# Nanobody variants against a Rothia NAD(P)H-binding protein

The target was an NAD(P)H-binding protein from Rothia, possibly a single domain of it, and the binder was a 119-residue nanobody. Structures and binding effects alike came from prediction rather than measurement.

Target sequence: MNIVVVGASGYAGRHIVEQAHRRGHRVRAVVRDKARAESAGAWGAPSLTNMVDEWAVGDVTDRSWAAGVCEGADAVISALGVTRQKADPWDIDYRANLNFLESARAHNVTRFCYVNAHTC

Starting nanobody: QVKLQESGGGLVQPGGSLRLSCASSVPISSLLMMGWYRQAPGKQRELVAGIMISGSIGYADSVKGRFTISRDDAKNTVFLQMNSLTTEDTAVYYCNAVRILRGIPTAYWGQGTQVTVSS

Here is the predicted structure of the unmutated complex.
């Protein structure tokens, strides 16, 4: 499957990318900083080097940029909810998840999982 | 099926305040997102404020500092406190929720409540 992972450079996101990669899925990783994603994460979280098939590097709160991110994907997994930003962290989480729900719907991606939700 | 019921709309003078409520037929702790949208005559529906299951909150730039969204899980209700109202805030306000069930998101909408800011 082609899987979009939002919040891919966070603790949970890095492990999701690793597991999707090991299961033979193609991974589109959504990150703000590719170089940081390709470094080792906190608490033993893996570097994303060699685990990512496509990079979507950008500001997740930018609705126009996010609109195209889910094109050609089969599912979206969002781990945005634990990442802290210098800007309003609450606005980042809500706005970003809404943007990717909209991107998924616009590209006929019917599967969306939020890591911290009991409904995944 | 999630049913959403708005209340608290009405007529208010500029500079005044209103508090909107949205009651949910299901526990709001089970919903990915709840929020408020508004639609003024001749305009597209726009996001006003939202709250995620995680507790994260977002606001439209036009309402930051004036509006506050909050939730009461025990009452299955989300609130929008609207202060320092102007005529530009006149709209029908809609409650919205997104539920993910087996990985599939579905959006639900209330019927709307009218807010009119007029001298």
């Amino acid at each position: 499957m082609n899987i979009v992972v939002v919040g891919a450079s966070g603790y949970a996101g890095r492990h999701i990318v690793e597991q999707a990669h090991r299961r033979g899925h193609r991974v589109r990783a959504v990150v703000r900083d590719k170089a940081r994603a390709e470094s080792a994460g906190a608490w033993g979280a893996p570097s994303l080097t060699n685990m990512v098939d496509e990079w979507a590097v950008g500001d997740v709160t930018d609705r126009s940029w996010a609109a195209g991110v889910c094109e050609g994907a089969d599912a979206v997994i969002s781990a945005l909810g634990v990442t802290r930003q210098k800007a309003d962290p609450w606005d980042i989480d809500y706005r970003a998840n809404l943007n990717f729900l909209e991107s998924a719907r616009a590209h006929n991606v019917t599967r969306f999982c939020y890591v911290n939700a009991h409904t995944c | 099926q999630v049913k959403l019921q708005e209340s608290g709309g009405g007529l208010v003078q500029p500079g005044g305040s209103l508090r909107l409520s949205c009651a949910s037929s299901v526990p709001i702790s089970s919903l990915l997102m709840m929020g408020w949208y508004r639609q003024a005559p001749g305009k597209q529906r726009e996001l006003v404020a939202g709250i995620m299951i995680s507790g994260s909150i977002g606001y439209a730039d036009s309402v930051k500092g004036r509006f506050t969204i909050s939730r009461d899980d025990a009452k299955n209700t989300v609130f929008l406190q609207m202060n320092s109202l102007t005529t530009e805030d006149t709209a029908v306000y809609y409650c919205n929720a997104v539920r993910i069930l087996r990985g599939i998101p579905t959006a639900y909408w209330g019927q709307g409540t009218q807010v009119t800011v007029s001298s």

Residues are numbered sequentially along each chain, not by an antibody scheme. The target site comprised helical residues, including Asp93, Tyr94, Asn97, Leu98, Leu101 and Arg105, the strand residues Phe112 and Tyr114, and nearby loops. All edits were made in the nanobody, and each variant was compared with its parent, the best design up to that point.

## Met33Leu/Ser54Asn

Against the starting design, Met33Leu/Ser54Asn won on predicted affinity. In CDR1, leucine kept methionine's packing against target Tyr94, Leu98 and Leu101, losing only Asn97. In CDR2, Ser54 had grazed target Tyr114, whereas the longer asparagine hydrogen-bonded to target Asp93 and the Gly81 backbone. Binder Ser56 also gained packing against target Tyr94. The new hydrogen bonds may have helped, but neither edit was tested alone. Both were carried forward.

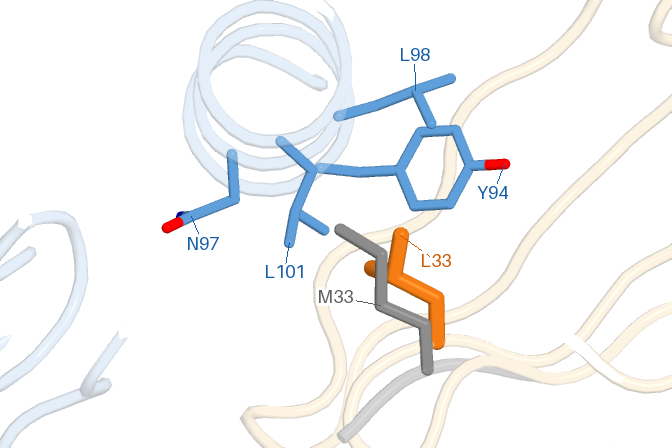
Met33Leu beside target Tyr94, Asn97, Leu98 and Leu101, with the old side chain gray, the new one orange and target residues blue. Here and below, any dashes link polar atoms that lie close in one sampled model; some don't hold up in repeat predictions, and the text doesn't count them.

## Ser56Ile

Ser56Ile was classified as affinity-enhancing in the prediction. This CDR2 serine had packed against target Asp93 and Tyr94 and hydrogen-bonded to the Tyr94 backbone. Isoleucine gave up that bond, kept the packing and reached target Gly81, suggesting that nonpolar bulk was worth more here than a hydroxyl. The pose also shifted: binder Leu32 met target Leu101 and binder Asn54 hydrogen-bonded to target Tyr114, while some packing elsewhere was lost. This variant became the parent.

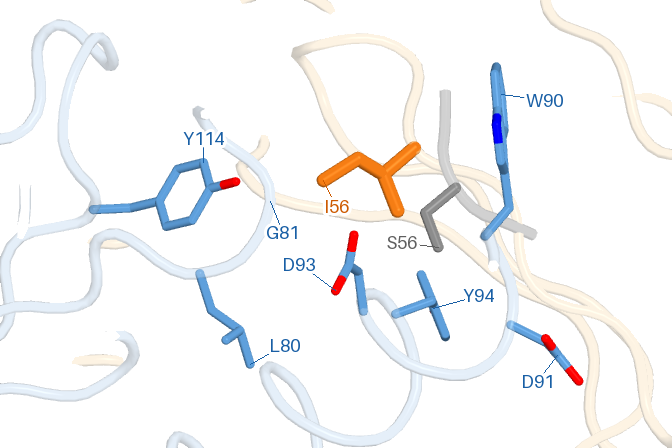
Ser56Ile among target Gly81, Asp93, Tyr94 and Tyr114.

## Ile56Ser/Ile104Leu

Ile56Ser/Ile104Leu was predicted to be a far worse binder than the parent. The edits removed the isoleucine lying against target Gly81, Asp93 and Tyr94 and moved the branch point of a CDR3 side chain that had rested on target Thr110. No reliable pose emerged, so the new contacts were unknown, and the parent was retained.

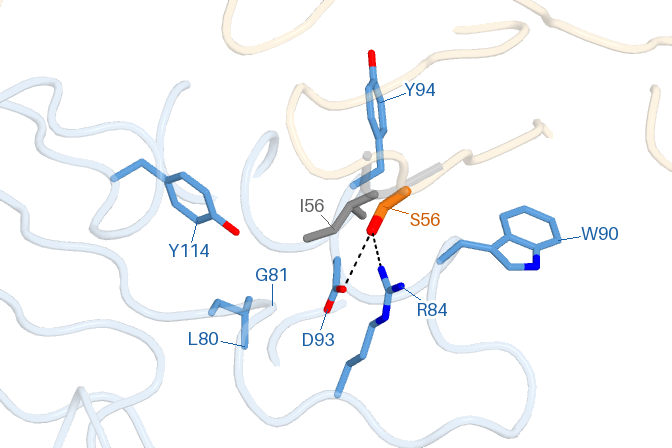
Ile56Ser near target Gly81, Asp93 and Tyr94.

## Ile56Ser/Ile100Ser

Here Ile56Ser/Ile100Ser sharply lowered predicted binding. Besides reverting position 56, it put a small hydroxyl side chain in CDR3 where isoleucine had covered target Phe112 and Thr119. The complex could not be modelled with confidence. Losing nonpolar surface in both loops was a plausible cause, though each edit's share was unresolved.

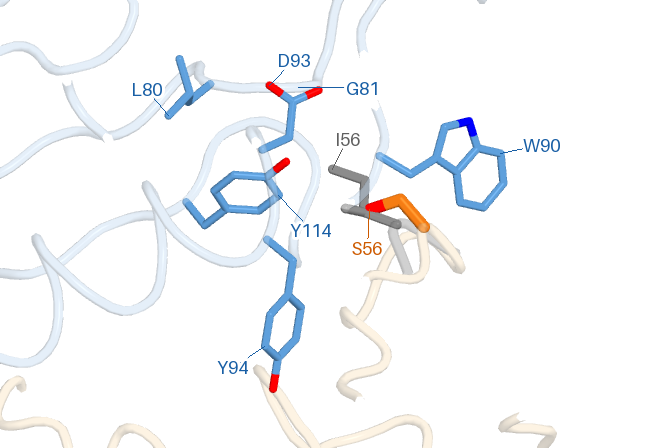
Ile56Ser, laid onto the parent's pose, near target Gly81, Asp93 and Tyr94.

## Leu32Phe/Leu33Ile

Leu32Phe/Leu33Ile presumably made the binder inferior to the parent, according to the prediction. In CDR1, Phe32 kept leucine's contacts with target Leu101 and Tyr114 and added Phe112. Ile33 stayed on target Tyr94 but lost Leu101, perhaps because branching nearer the backbone shortened its reach. Either edit could have been responsible, and neither was kept.

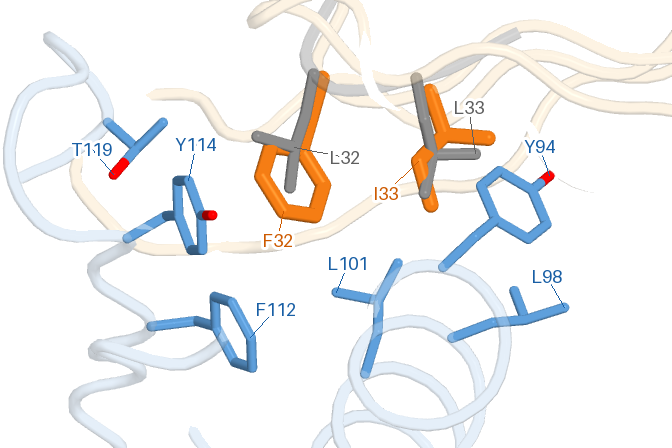
Leu32Phe/Leu33Ile facing target Tyr94, Leu101, Phe112 and Tyr114.

## Gly58Asn/Gly103Leu

Against the parent, Gly58Asn/Gly103Leu lost heavily on predicted affinity. Gly58 in CDR2 had lain just within reach of target Asp91 and Tyr94, while Gly103 in CDR3 had formed a backbone-to-backbone hydrogen bond with target Phe112. The variant had no dependable pose. Glycine permits close approach and unusual backbone angles, either of which added side chains may have prevented.

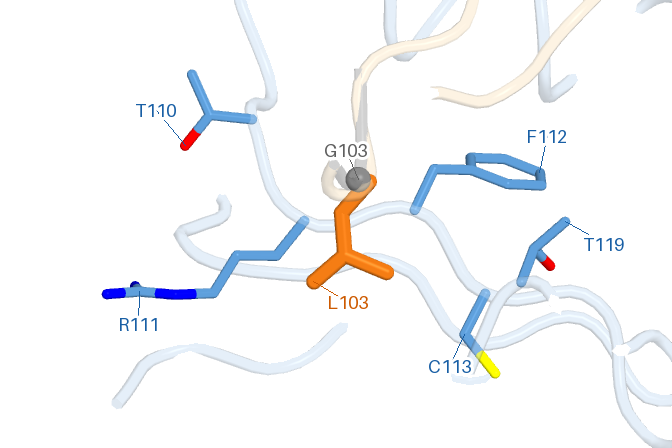
Gly103Leu, laid onto the parent's pose, beside target Thr110, Arg111 and Phe112.

## Ile51Met/Arg102Lys

The prediction classed Ile51Met/Arg102Lys as strongly affinity-reducing. Before and after the edits, position 51 in CDR2 only brushed target Tyr94, and position 102 in CDR3 only brushed target Thr110. Elsewhere, binder Ile104 lost its packing on target Thr110, as did binder Pro105 on target Phe112. An indirect disturbance of CDR3 was possible, but the edited residues' own contacts did not explain the result.

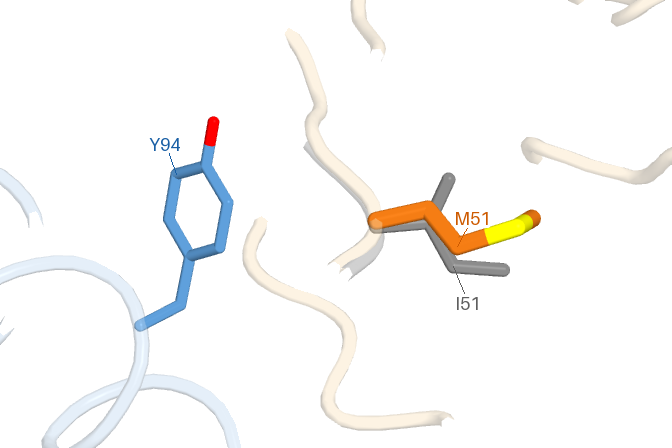
Ile51Met beside target Tyr94.

## Pro105Gly

Pro105Gly was expected to bind far less well than the parent. The CDR3 proline had packed against target Leu101, Arg105 and Phe112, all of which glycine scarcely reached. The pose shifted, adding binder contacts with target Trp90 and Tyr94 but taking binder Leu32 and Leu33 off target Leu101. The proline ring probably supplied both a nonpolar surface and a restraint on the loop.

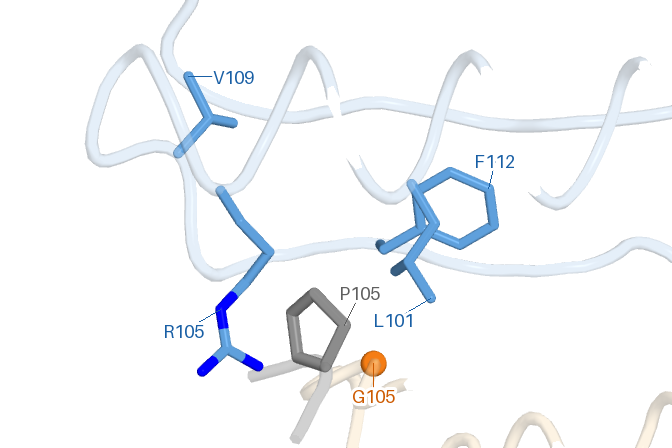
Pro105Gly opposite target Leu101, Arg105 and Phe112.

## Gly35Asp/Gly58Ser

Here Gly35Asp/Gly58Ser greatly weakened modelled binding. Both glycines, in CDR1 and CDR2 respectively, had made marginal contact with target Tyr94, and Gly58 also with target Asp91. No pose could be assigned confidently. The new side chains may have crowded the tyrosine, and partly burying an aspartate would carry a further cost.

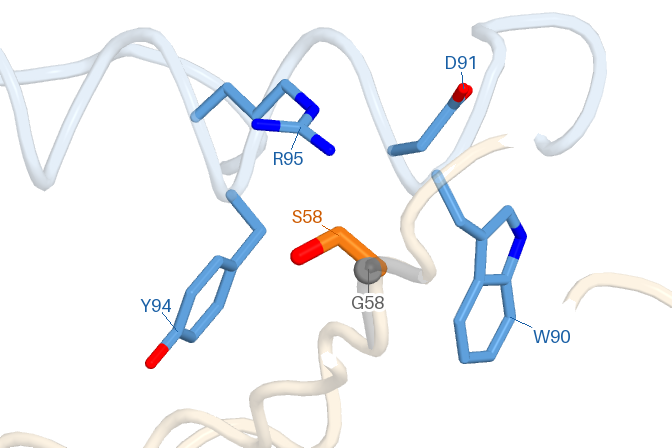
Gly58Ser, laid onto the parent's pose, near target Asp91, Tyr94 and Arg95.

## Val98Ile/Ala107Glu

In the prediction, Val98Ile/Ala107Glu made the binder superior to the parent. In CDR3, the slightly larger Ile98 preserved valine's packing on target Leu101. Ala107 had hardly reached target Arg105, whereas glutamate packed against it and formed a salt bridge. Binder Leu33 regained target Leu98, and binder Asn54 lost packing on target Tyr114. Charge pairing was a likely contributor, although the edits were not separated. Both entered the new parent.

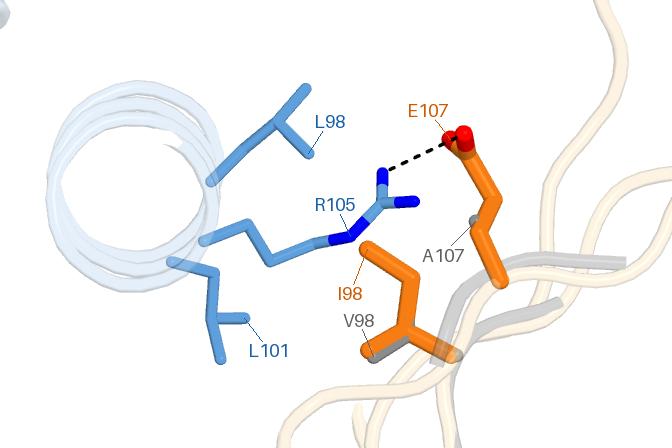
Val98Ile/Ala107Glu facing target Leu98, Leu101 and Arg105.

## Leu32Phe

Against this parent, Leu32Phe lost by a wide margin on predicted affinity. The ring added target Asn97 and Phe112 to leucine's contacts with Leu101 and Tyr114, and some CDR2 contacts were gained. However, binder Met52 left target Asn97, binder Ile56 left target Tyr94, and binder Gly103 lost a backbone hydrogen bond to target Arg111. The bulkier residue appeared to make its extra contacts at the expense of the surrounding fit.

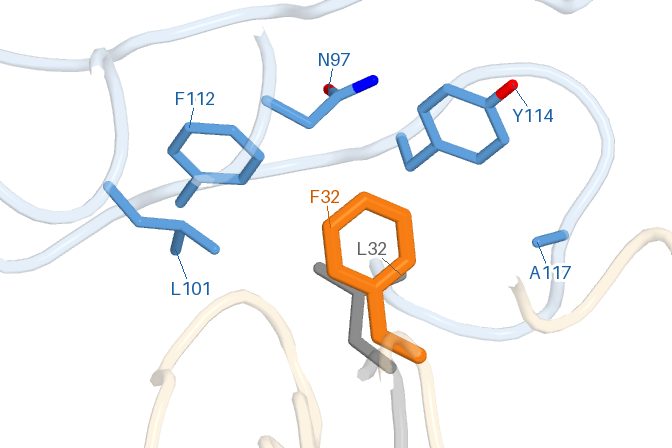
Leu32Phe among target Asn97, Leu101, Phe112 and Tyr114.

## Gly50Arg/Glu107Pro

Gly50Arg/Glu107Pro was computed to be strongly affinity-reducing. It placed a long, charged side chain in CDR2 where glycine had skirted target Tyr94, and removed the carboxylate paired with target Arg105. The pose was uncertain, leaving crowding, the missing salt bridge and a constrained CDR3 backbone as possible causes.

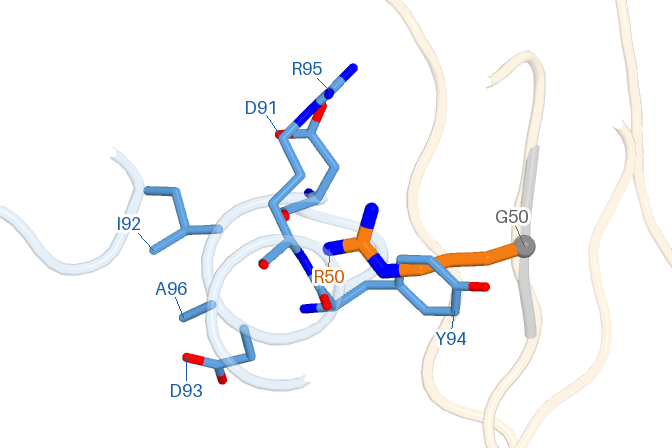
Gly50Arg, laid onto the parent's pose, near target Asp93, Tyr94 and Arg95.

## Ile56Ser

Ile56Ser alone was predicted to be a much poorer binder than the parent. Serine kept contact with target Asp93 but lost isoleucine's packing against Gly81 and Tyr94. A hydrogen bond from binder Asn54 to the target Gly81 backbone reappeared without compensating. This isolated reversion supported the value of nonpolar bulk at position 56, and suggested that its removal had contributed to the decline of both earlier variants carrying Ile56Ser.

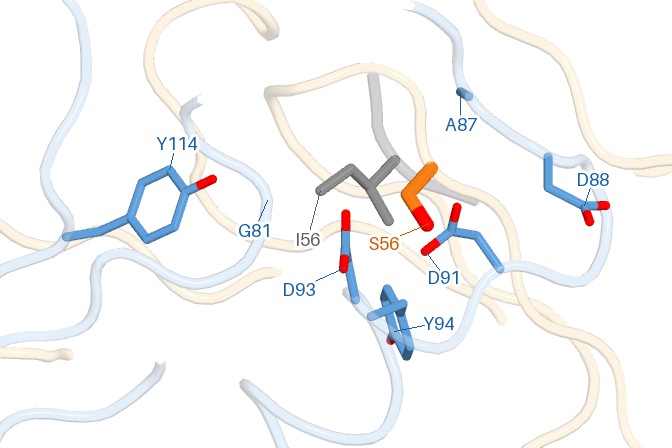
Ile56Ser beside target Gly81, Asp93 and Tyr94.

## Tyr59Asp/Ile104His

Here Tyr59Asp/Ile104His markedly lowered predicted binding. Tyr59 in CDR2 had lightly touched target Pro89, Asp91 and Arg95, whereas aspartate grazed only Trp90. Histidine loosened the packing that Ile104 had made on target Thr110. Despite new contacts elsewhere, the same binder contacts disappeared at Met52, Ile56 and Gly103 as with Leu32Phe. The more polar pair may have unsettled the interface as a whole.

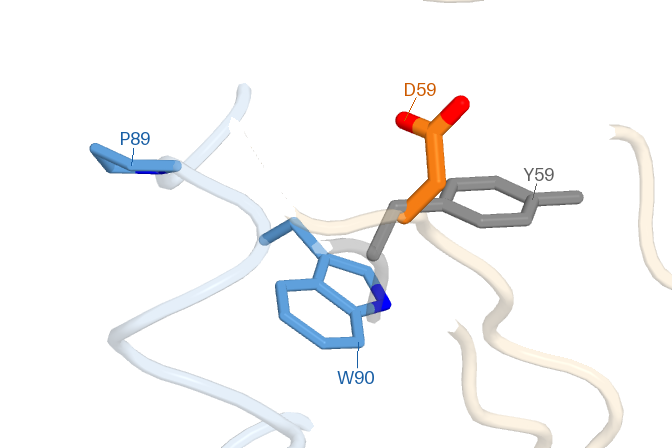
Tyr59Asp near target Pro89 and Trp90.

## Gly103Trp/Pro105Tyr

Gly103Trp/Pro105Tyr was expected to leave the binder far inferior to the parent. Gly103 had hydrogen-bonded to the backbone of target Arg111 and Phe112, and Pro105 had nestled against target Leu101, Arg105 and Phe112. No trustworthy pose was found. Two large aromatic residues were probably incompatible with such a close approach of CDR3.

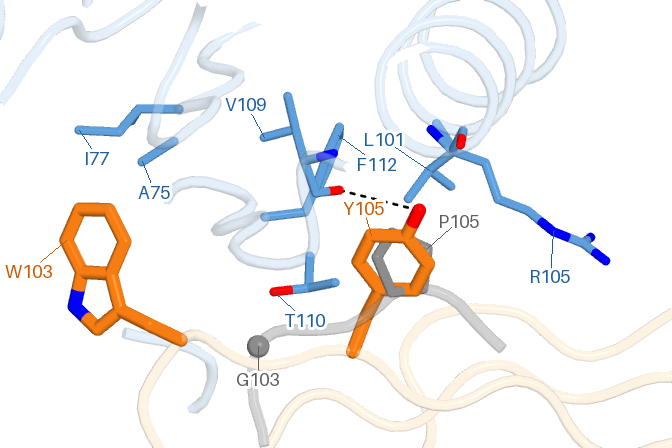
Gly103Trp/Pro105Tyr near target Leu101, Arg105, Thr110 and Phe112.

## Leu32Met/Met52Asp

Against the parent, Leu32Met/Met52Asp fell far behind on predicted affinity. Like phenylalanine, Met32 added target Asn97 and Phe112 to leucine's contacts. In CDR2, Asp52 kept methionine's packing on target Tyr94 and Tyr114 and hydrogen-bonded to the latter, but lost Asn97. Binder Gly103 again lost its bond to target Arg111, and binder Glu107 no longer packed on target Arg105. A charge between two aromatic rings may have been costly, though position 32 could also have been responsible.

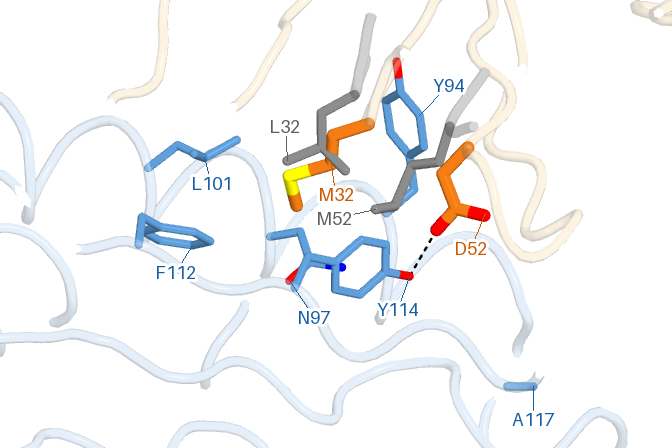
Leu32Met/Met52Asp among target Tyr94, Asn97, Leu101, Phe112 and Tyr114.

## Gly58Arg

Gly58Arg was classified as strongly affinity-reducing in the prediction. The glycine had lain at the margin of target Pro89, Asp91 and Tyr94, and arginine yielded no credible pose despite the nearby acidic residue. Since every variant with a side chain here fared poorly, the position probably had little room or required glycine's backbone freedom.

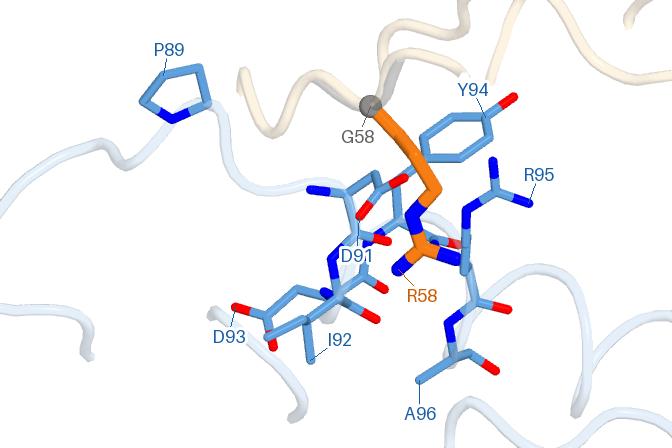
Gly58Arg, laid onto the parent's pose, near target Pro89, Asp91 and Tyr94.

## The final design

The best design carried Met33Leu/Ser54Asn/Ser56Ile/Val98Ile/Ala107Glu. It was predicted to bind far better than the starting nanobody, and its interface was modelled with confidence.

Final nanobody: QVKLQESGGGLVQPGGSLRLSCASSVPISSLLLMGWYRQAPGKQRELVAGIMINGIIGYADSVKGRFTISRDDAKNTVFLQMNSLTTEDTAVYYCNAIRILRGIPTEYWGQGTQVTVSS

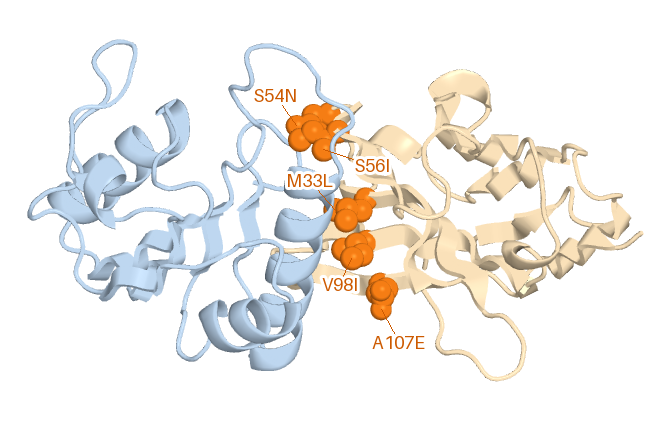
The final complex, with the target pale blue, the binder pale orange and the side chains that differ from the start shown as orange spheres.

## What the target asks of a binder

The predictions favored moderately sized nonpolar side chains over the target's aromatic and leucine residues. Binder Leu33, framework Leu47, Met52 and Ile56 surrounded target Tyr94, while binder Leu32, Leu33, Ile98 and Pro105 covered target Leu101. Binder Ile100 and Pro105 met target Phe112, and binder Ile104 rested on target Thr110. Single edits gave the clearest support to isoleucine at 56, proline at 105, leucine over phenylalanine at 32, and glycine at 58.

The favored design supplemented this packing with polar contacts: binder Asn54 with target Tyr114, the binder Gly103 backbone with that of target Arg111 and Phe112, and binder Glu107 with target Arg105. Support for these residues came only from paired edits.

The predictions argued against shrinking positions 56 and 105 or adding bulk at 32 and 58. More tentatively, they disfavored replacing the glycines at 35, 50 and 103 or making positions 52, 100 and 104 polar. Extra contacts at one residue did not improve predicted binding when the neighboring packing and backbone hydrogen bonds were disrupted.